The target is the single-stranded DNA-binding protein from Hyphomicrobiales.

Target sequence: MNYDHDYIPEIFTGIYLNDQLTASGTKEILLQIGSLALQTFNDAKSPQWVASFGAGIPKLRIKPAIGGPLRQAFGPDSKNWIGKRIALSVEPIEWEDQTTHEMKSGFAIKARPVADDEEASVQSLPNVTLDDDIPF

Starting minibinder sequence: SNVDIDELWDVFDEMLDFLMDKDPEAYNIVMKFAIAMDAGDDEDVLDFFKQKITAFLEYLEKLIKENGEYSEKLKELAKKLKELLEKA

Folding the sequences together gives this model.
Amino acid sequence: MNYDHDYIPEIFTGIYLNDQLTASGTKEILLQIGSLALQTFNDAKSPQWVASFGAGIPKLRIKPAIGGPLRQAFGPDSKNWIGKRIALSVEPIEWEDQTTHEMKSGFAIKARPVADDEEASVQSLPNVTLDDDIPF
Amino acid sequence: SNVDIDELWDVFDEMLDFLMDKDPEAYNIVMKFAIAMDAGDDEDVLDFFKQKITAFLEYLEKLIKENGEYSEKLKELAKKLKELLEKA
């Protein structure tokens, strides 16, 4: 874990986002998509879409947990996502390391599409329903 | 391990995109798996994938058997996951 004070990563991580939400006392951070670009993170790897929001804000790698909801709300052509707003949050996830049998934890980044017009009014409180995790 | 994590994400993207309008219940199940995989670093993703993939493939085979209309696409995606598992 990088423990530099005031460090801003190039790409959002769940840990960084959780730290920001905790420090600000909020459940979501509202961002407007400024641009999208394809980026390759490793040699010979498939490129991934990356959203940029503005100076001083990490970029967001559009992994399936983020891309699915955005495609549902904004359509399949990511060029149409530019200018749209999303609310980022984290979901805490725990699992057992199968080698050590220790519990591990992390934070998955979630994105909620936000309607354009009707009042960026108040911070929204996500309505937490009973967890319907489906064990595999 | 020589597993290409970005290829794994691409398979899940394609699967979710396919299921979004065809089977919302299956979409939600696959989405929960994708969310859980993204909670850690790349090594954690691979560990989670290895831990759960057998049960997930059984789930996909059930969908394939029950839904002939779109079974060919799911068979293709399941094959890609099996190939990734063999490299892990």

All structures and binding effects described here were predicted by computation, and none was measured experimentally.

## Candidate 1: D10I+M31F

D10I+M31F greatly underperformed the starting design, the first reference, in silico. In binder helix 1, D10 had hydrogen-bonded to target Q48, whereas the nonpolar I10 only grazed target S46. In helix 2, F31 kept methionine's contact with target A65 and added P69. Farther away, binder A39 lost its backbone hydrogen bond to target F107. Neither edit was kept.

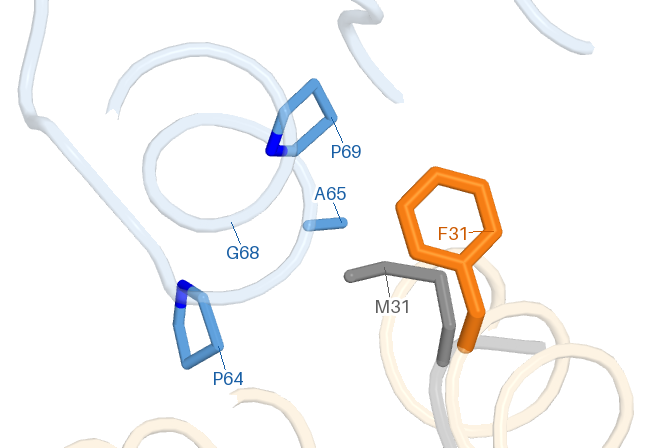
M31F beside target P64, A65, G68 and P69, with the old side chain in gray, the new one in orange and target residues in blue. Each close-up shows one of several predicted models, with close polar atoms joined by dashes; the discussion ignores those that don't recur across predictions.

## Candidate 2: Y27H+D44N

With Y27H+D44N, the modelled interface deteriorated sharply, and the reference stood. Binder Y27 in helix 2 had lightly touched target G68, P69 and Q72, while D44 in helix 3 had rested against target W95 and formed a salt bridge with K104. Asparagine lacks the charge for that bridge, but the candidate could not be placed reliably, so the cause remained uncertain.

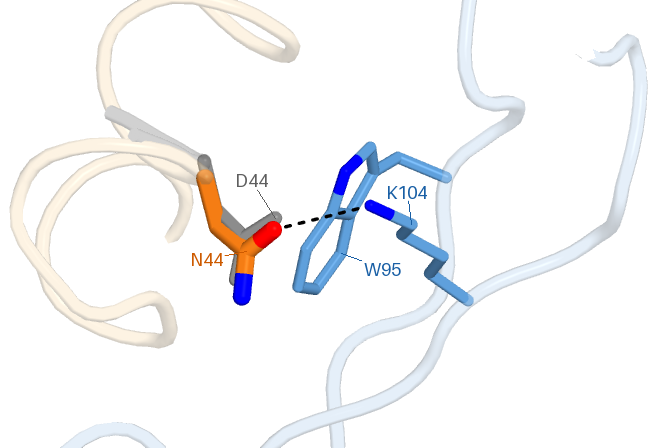
D44N shown with target W95 and K104.

## Candidate 3: D13E+K32H

D13E+K32H was predicted to impair binding severely and was discarded. In binder helix 1, E13 preserved aspartate's contact with target P64 and its salt bridge to R71. In helix 2, K32 had paired with target D131 and D133, whereas the mostly neutral histidine lay against V128 and I134. Binder A55 and Y59 also left target F136. Lost charge pairing may have contributed, though neither edit was tried alone.

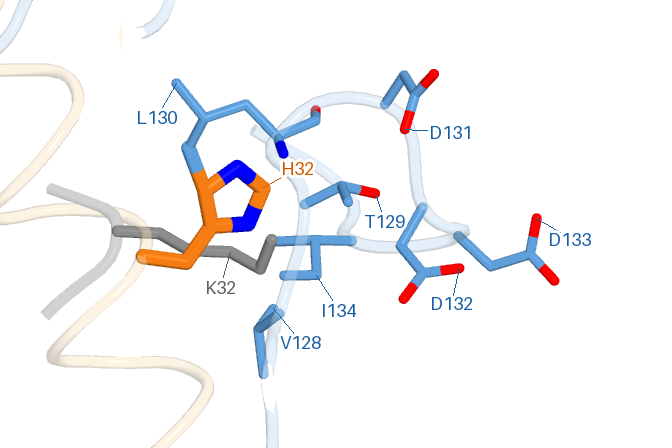
K32H near target V128, D131, D133 and I134.

## Candidate 4: D10E+L16R+D17E

The helix 1 edits D10E+L16R+D17E underperformed by a wide margin in silico and were dropped. Binder E10 lost the hydrogen bond to target Q48, and E17 lost the salt bridge to target R71. Where leucine had met target P64, R16 hydrogen-bonded to Q72 and the G68 backbone but brought a positive charge close to R71. The binder shifted, and its F12 and D13 also left P64, suggesting that the new polar contacts were a poor trade for the old packing.

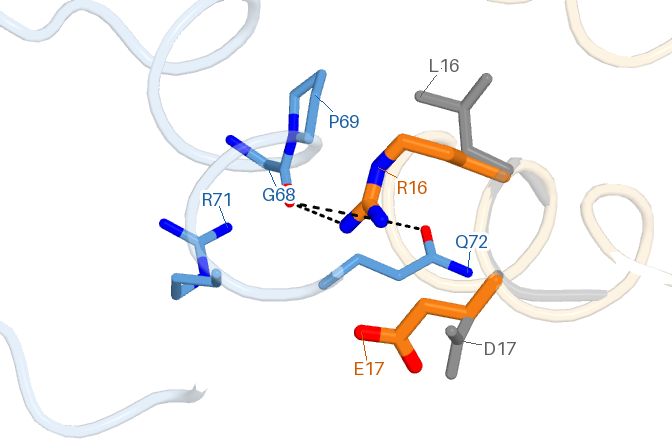
L16R and D17E near target G68, P69, R71 and Q72, with the old binder superimposed on the new pose.

## Candidate 5: L16K+D44N

L16K+D44N caused a large deterioration of the modelled interface and was not retained. No dependable arrangement of the complex emerged. Binder L16 had supplied a hydrophobic contact to target P64, and D44 a countercharge to target K104, and the replacements suited neither role. Candidates 2 and 4 pointed the same way, but none separated these positions from other edits.

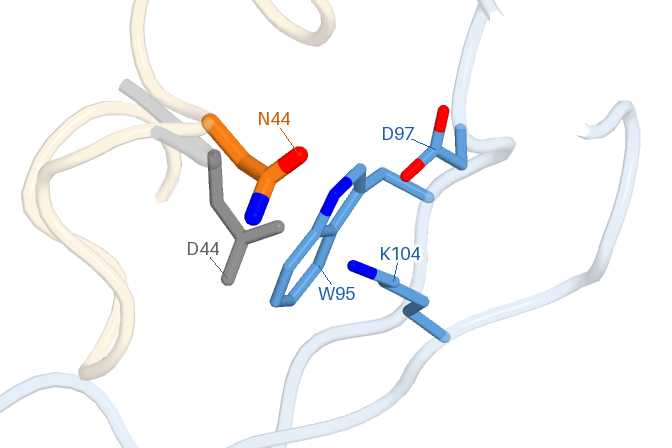
D44N shown with target W95, D97 and K104.

## Candidate 6: M31F

On its own, M31F was predicted to impair binding greatly, leaving the reference unchanged. This edit could therefore have accounted for the result of candidate 1 without D10I. The ring again touched target P69 as well as A65, while binder A39 lost contact with target G106. The contacts gave no clear explanation, although a rigid aromatic ring may have been too bulky for this spot.

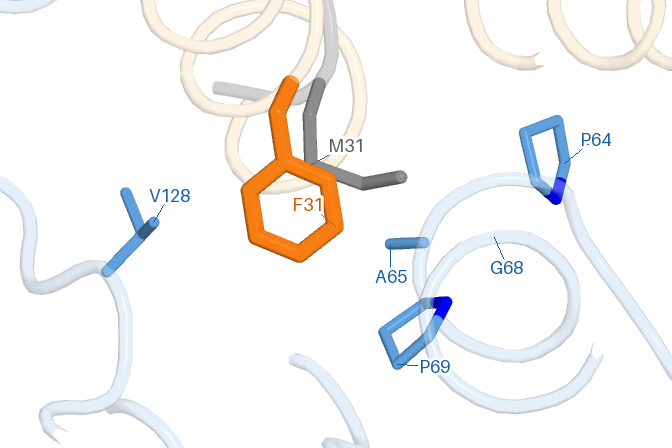
M31F beside target P64, A65, G68 and P69.

## Candidate 7: W9D

W9D outperformed the reference in silico. In binder helix 1, tryptophan had lain against target K63 and P64. Aspartate kept the P64 contact, formed a salt bridge with K63 and hydrogen-bonded to target Q48. Binder D38 lost its own bridge to K63, while binder M31 and A36 gained contacts with target P69 and I93, respectively. A small acid apparently suited this polar, positively charged patch better than a large ring. W9D was carried forward in the new reference.

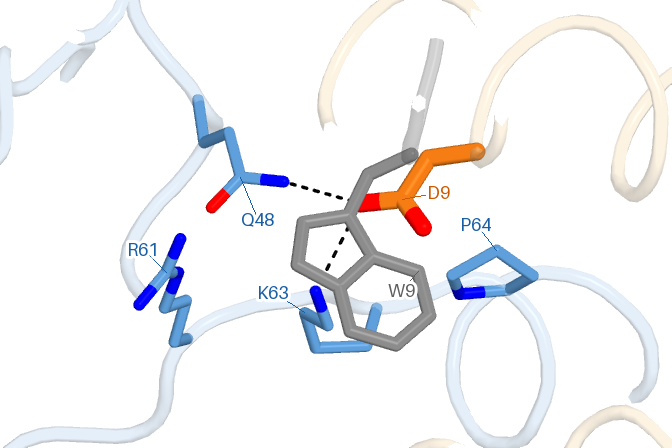
W9D among target Q48, R61, K63 and P64.

## Candidate 8: A34S

The modelled interface deteriorated with A34S in binder helix 2, so alanine stayed. Both side chains contacted target A65, and binder A39 even regained target G106, so the contacts did not explain the result. One possibility is that serine's hydroxyl gave up water without finding a partner beside the nonpolar A65.

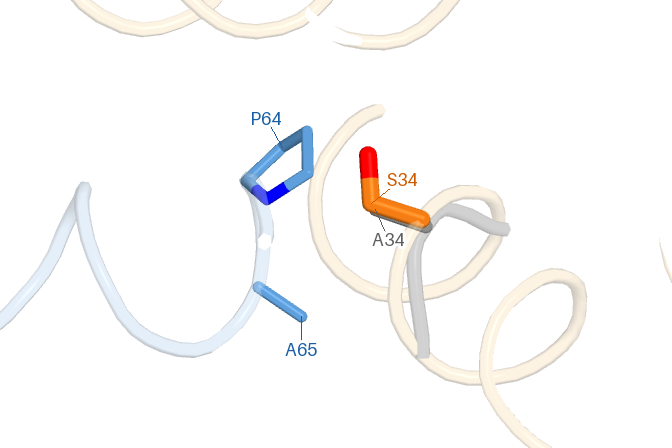
A34S next to target P64 and A65.

## Candidate 9: M31N

M31N underperformed heavily in silico and was set aside. Binder M31 had covered target A65 and P69, but asparagine only brushed A65. Binder A36 and A39 also lost their respective contacts with target I93 and A108. Together with M31F, this suggested that position 31 needed a hydrophobic side chain of limited bulk.

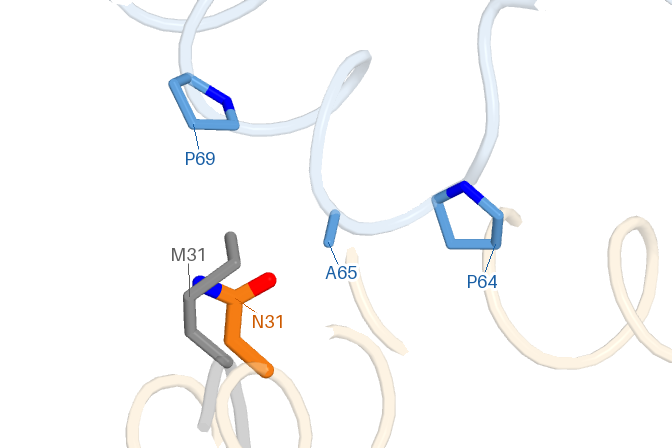
M31N facing target P64, A65 and P69.

## Candidate 10: Y27F+M31V

Y27F+M31V, both in binder helix 2, was predicted to improve binding. Tyrosine had only skimmed target G68 and P69, whereas F27 settled against both and against Q72. V31 retained target P69, and binder M20 reached target R71, although binder D9 lost its hydrogen bond to Q48. Removing the hydroxyl and shortening the neighboring side chain may have allowed a closer fit, but the credit could not be divided. Both edits joined W9D in the reference.

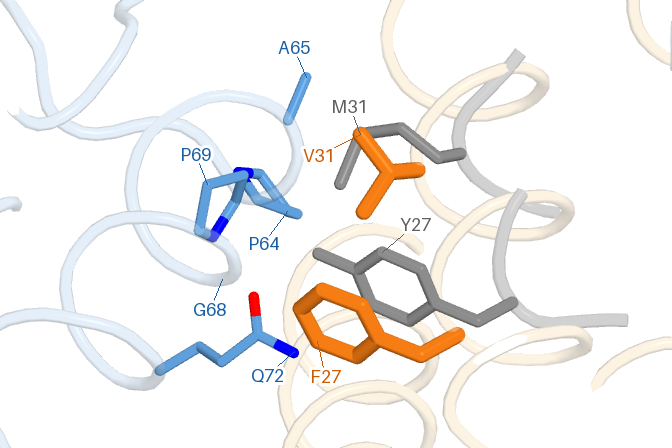
Y27F and M31V opposite target A65, G68, P69 and Q72.

## Candidate 11: A34E+D38T

After A34E+D38T in binder helix 2, the modelled interface deteriorated greatly, and the pair was rejected. A34 had sat against target A65, and D38 against target K63. The new complex was too uncertain to read contacts from. A long, charged residue may have fitted poorly where even serine was disfavored, though D38T could also have contributed.

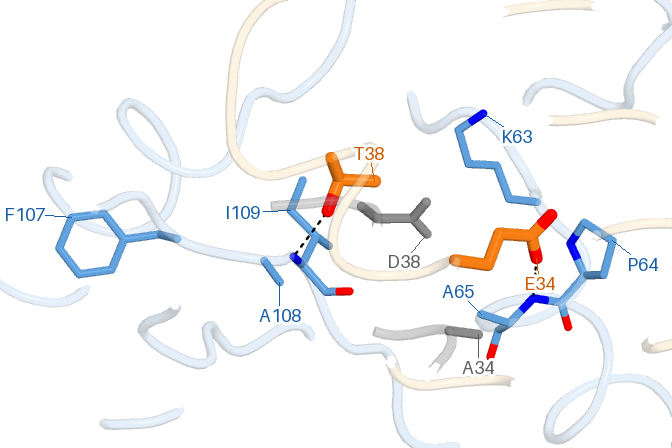
A34E and D38T shown with target K63, A65, F107 and A108.

## Candidate 12: L16Y+D38Q+A39V

L16Y+D38Q+A39V strongly underperformed the reference in silico and went no further. Binder L16 had contacted target P64 and G68, D38 had met target K63, and the loop residue A39 had nestled against target I93 and A108. Every replacement was larger, making crowding plausible, but there was no trustworthy placement in which to check it.

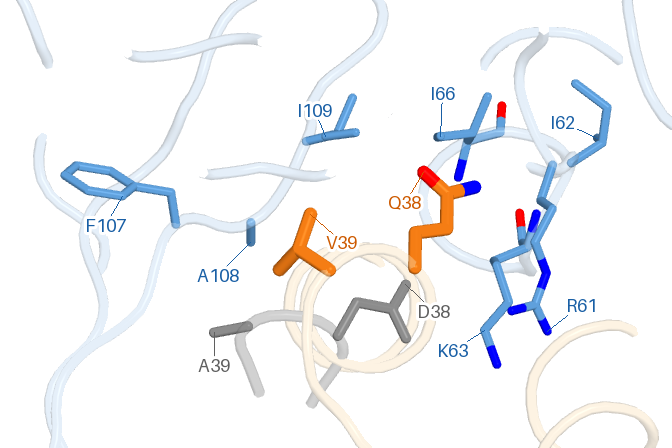
D38Q and A39V near target R61, K63, F107 and A108, with the candidate superimposed on the reference pose.

## Candidate 13: D17Q+D47N

D17Q+D47N left predicted binding about the same, and the reference was kept. Binder Q17 still touched target R71 but could not form a salt bridge, and binder D13 lost its bridge too. In helix 3, N47 removed a negative charge close to target D97 but gave up a hydrogen bond to the target Q98 backbone. Binder D4 gained a salt bridge with target K45. Gains and losses may have cancelled, or each may have mattered little.

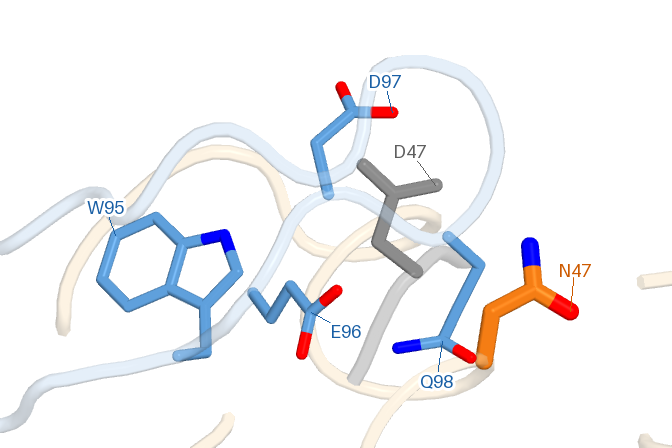
D47N alongside target W95, E96, D97 and Q98.

## Candidate 14: D13V

D13V was predicted to impair binding and was not adopted. Valine kept this helix 1 position against target P64 but lost the salt bridge to R71, and binder D9 also lost its bridge to target K63. The R71 bridge had disappeared in candidate 13 at no net cost, so valine's branched, nonpolar side chain or the disturbance at D9 may have mattered more.

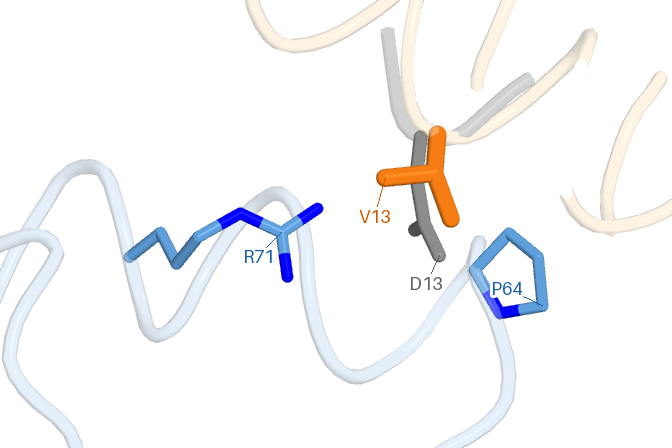
D13V beside target P64 and R71.

## Candidate 15: F33V

F33V in binder helix 2 performed on a par with the reference in silico and did not replace it. Phenylalanine had contacted F136, the last residue of the target, while valine found no consistent partner. That contact therefore seemed to contribute little.

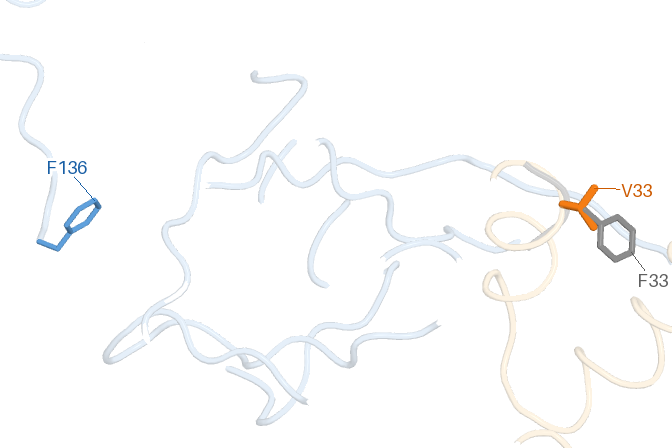
F33V shown with target F136.

## Candidate 16: I35A+A36P+F48V

With I35A+A36P+F48V, the modelled interface improved. In binder helix 2, I35 had pressed against target A65, E91 and K110, whereas alanine only grazed A65 and A108. P36 maintained the contact with target I93. In helix 3, V48 rested on target W95, which phenylalanine had scarcely reached. Binder D9 regained its hydrogen bond to target Q48, and binder D6 gained one to the target K45 backbone. Less bulk may have let the binder seat better, although no edit was isolated. All three entered the reference.

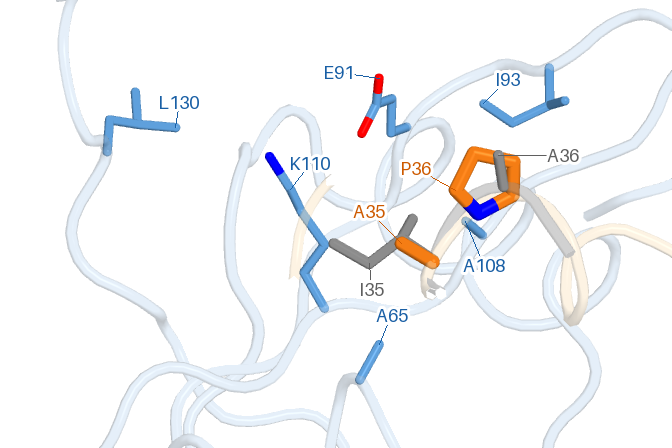
I35A and A36P near target A65, E91, I93, A108 and K110.

## Candidate 17: D13S+L84M

Predicted binding was essentially unchanged by D13S+L84M, and neither edit was carried forward. Binder S13 lost the salt bridge and made only glancing contact with target P64 and R71. Position 84, in binder helix 4, had no lasting target contact with either side chain. The tolerance of serine again suggested that lost charge alone did not explain D13V.

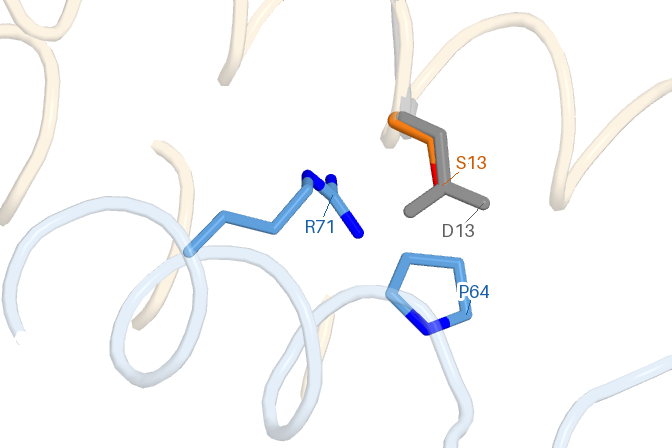
D13S beside target P64 and R71.

## Candidate 18: D9T+D10V+F27A

D9T+D10V+F27A was predicted to impair binding severely, so the reference held. Binder T9 still touched target P64 but lost the hydrogen bond to Q48 and the salt bridge to K63. Binder A27 no longer reached target G68, P69 or Q72, while position 10 had no stable contact before or after. The losses at positions 9 and 27 were the likeliest causes, though their shares were unknown.

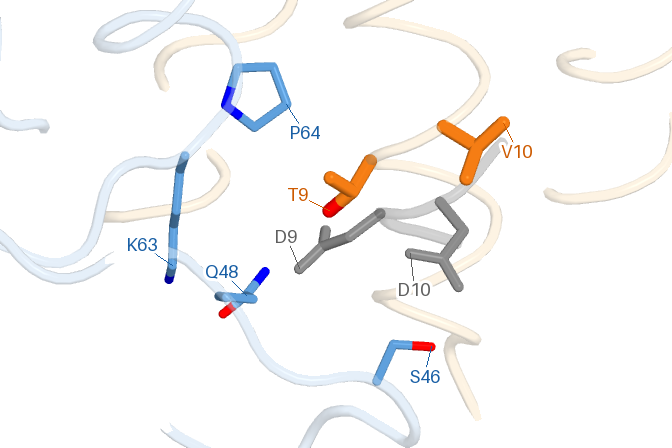
D9T and D10V near target S46, Q48, K63 and P64.

## The resulting design

The best design overall was candidate 16, which carried W9D+Y27F+M31V+I35A+A36P+F48V. It far outperformed the starting design in silico, and its interface was predicted with confidence.

Final sequence: SNVDIDELDDVFDEMLDFLMDKDPEAFNIVVKFAAPMDAGDDEDVLDVFKQKITAFLEYLEKLIKENGEYSEKLKELAKKLKELLEKA

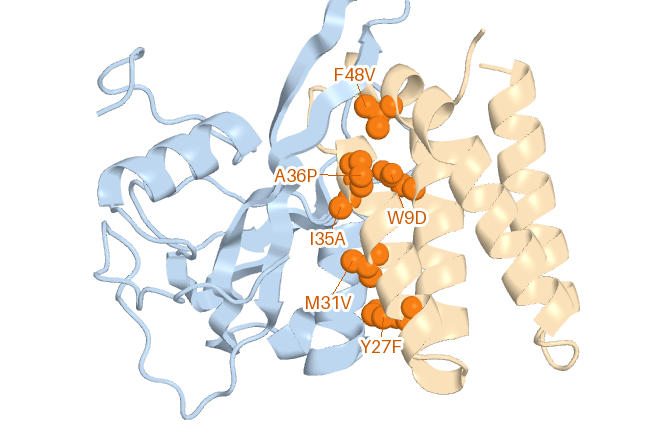
The whole final complex, with the target in pale blue, the binder in pale orange and side chains that differ from the start as orange spheres.

Along binder helix 1, the predictions favored a small acid at position 9, facing target Q48 and K63, the only improvement traced to a single edit. Hydrophobic F12 and L16 covered target P64. Binder D13 and D17 paired with target R71, but those charges appeared replaceable, with serine tolerated at 13 and glutamine at 17.

In helix 2, the favored surface against target A65, G68 and P69 was nonpolar and closely sized: phenylalanine at 27, a modest aliphatic residue at 31 and alanine at 34. Compact residues at binder positions 35, 36 and 48 were favored as a group. The small loop residue A39 made a backbone hydrogen bond with target F107, and the binder acids D38, D42 and D44 met target K63, R61 and K104, respectively.

The predictions argued most directly against phenylalanine or asparagine at binder position 31, serine at 34 and valine at 13. With less certainty, because these edits came in combinations, they also disfavored a positive charge at 16, larger residues at 34 or 39, and giving up D9, F27, K32, D38 or D44.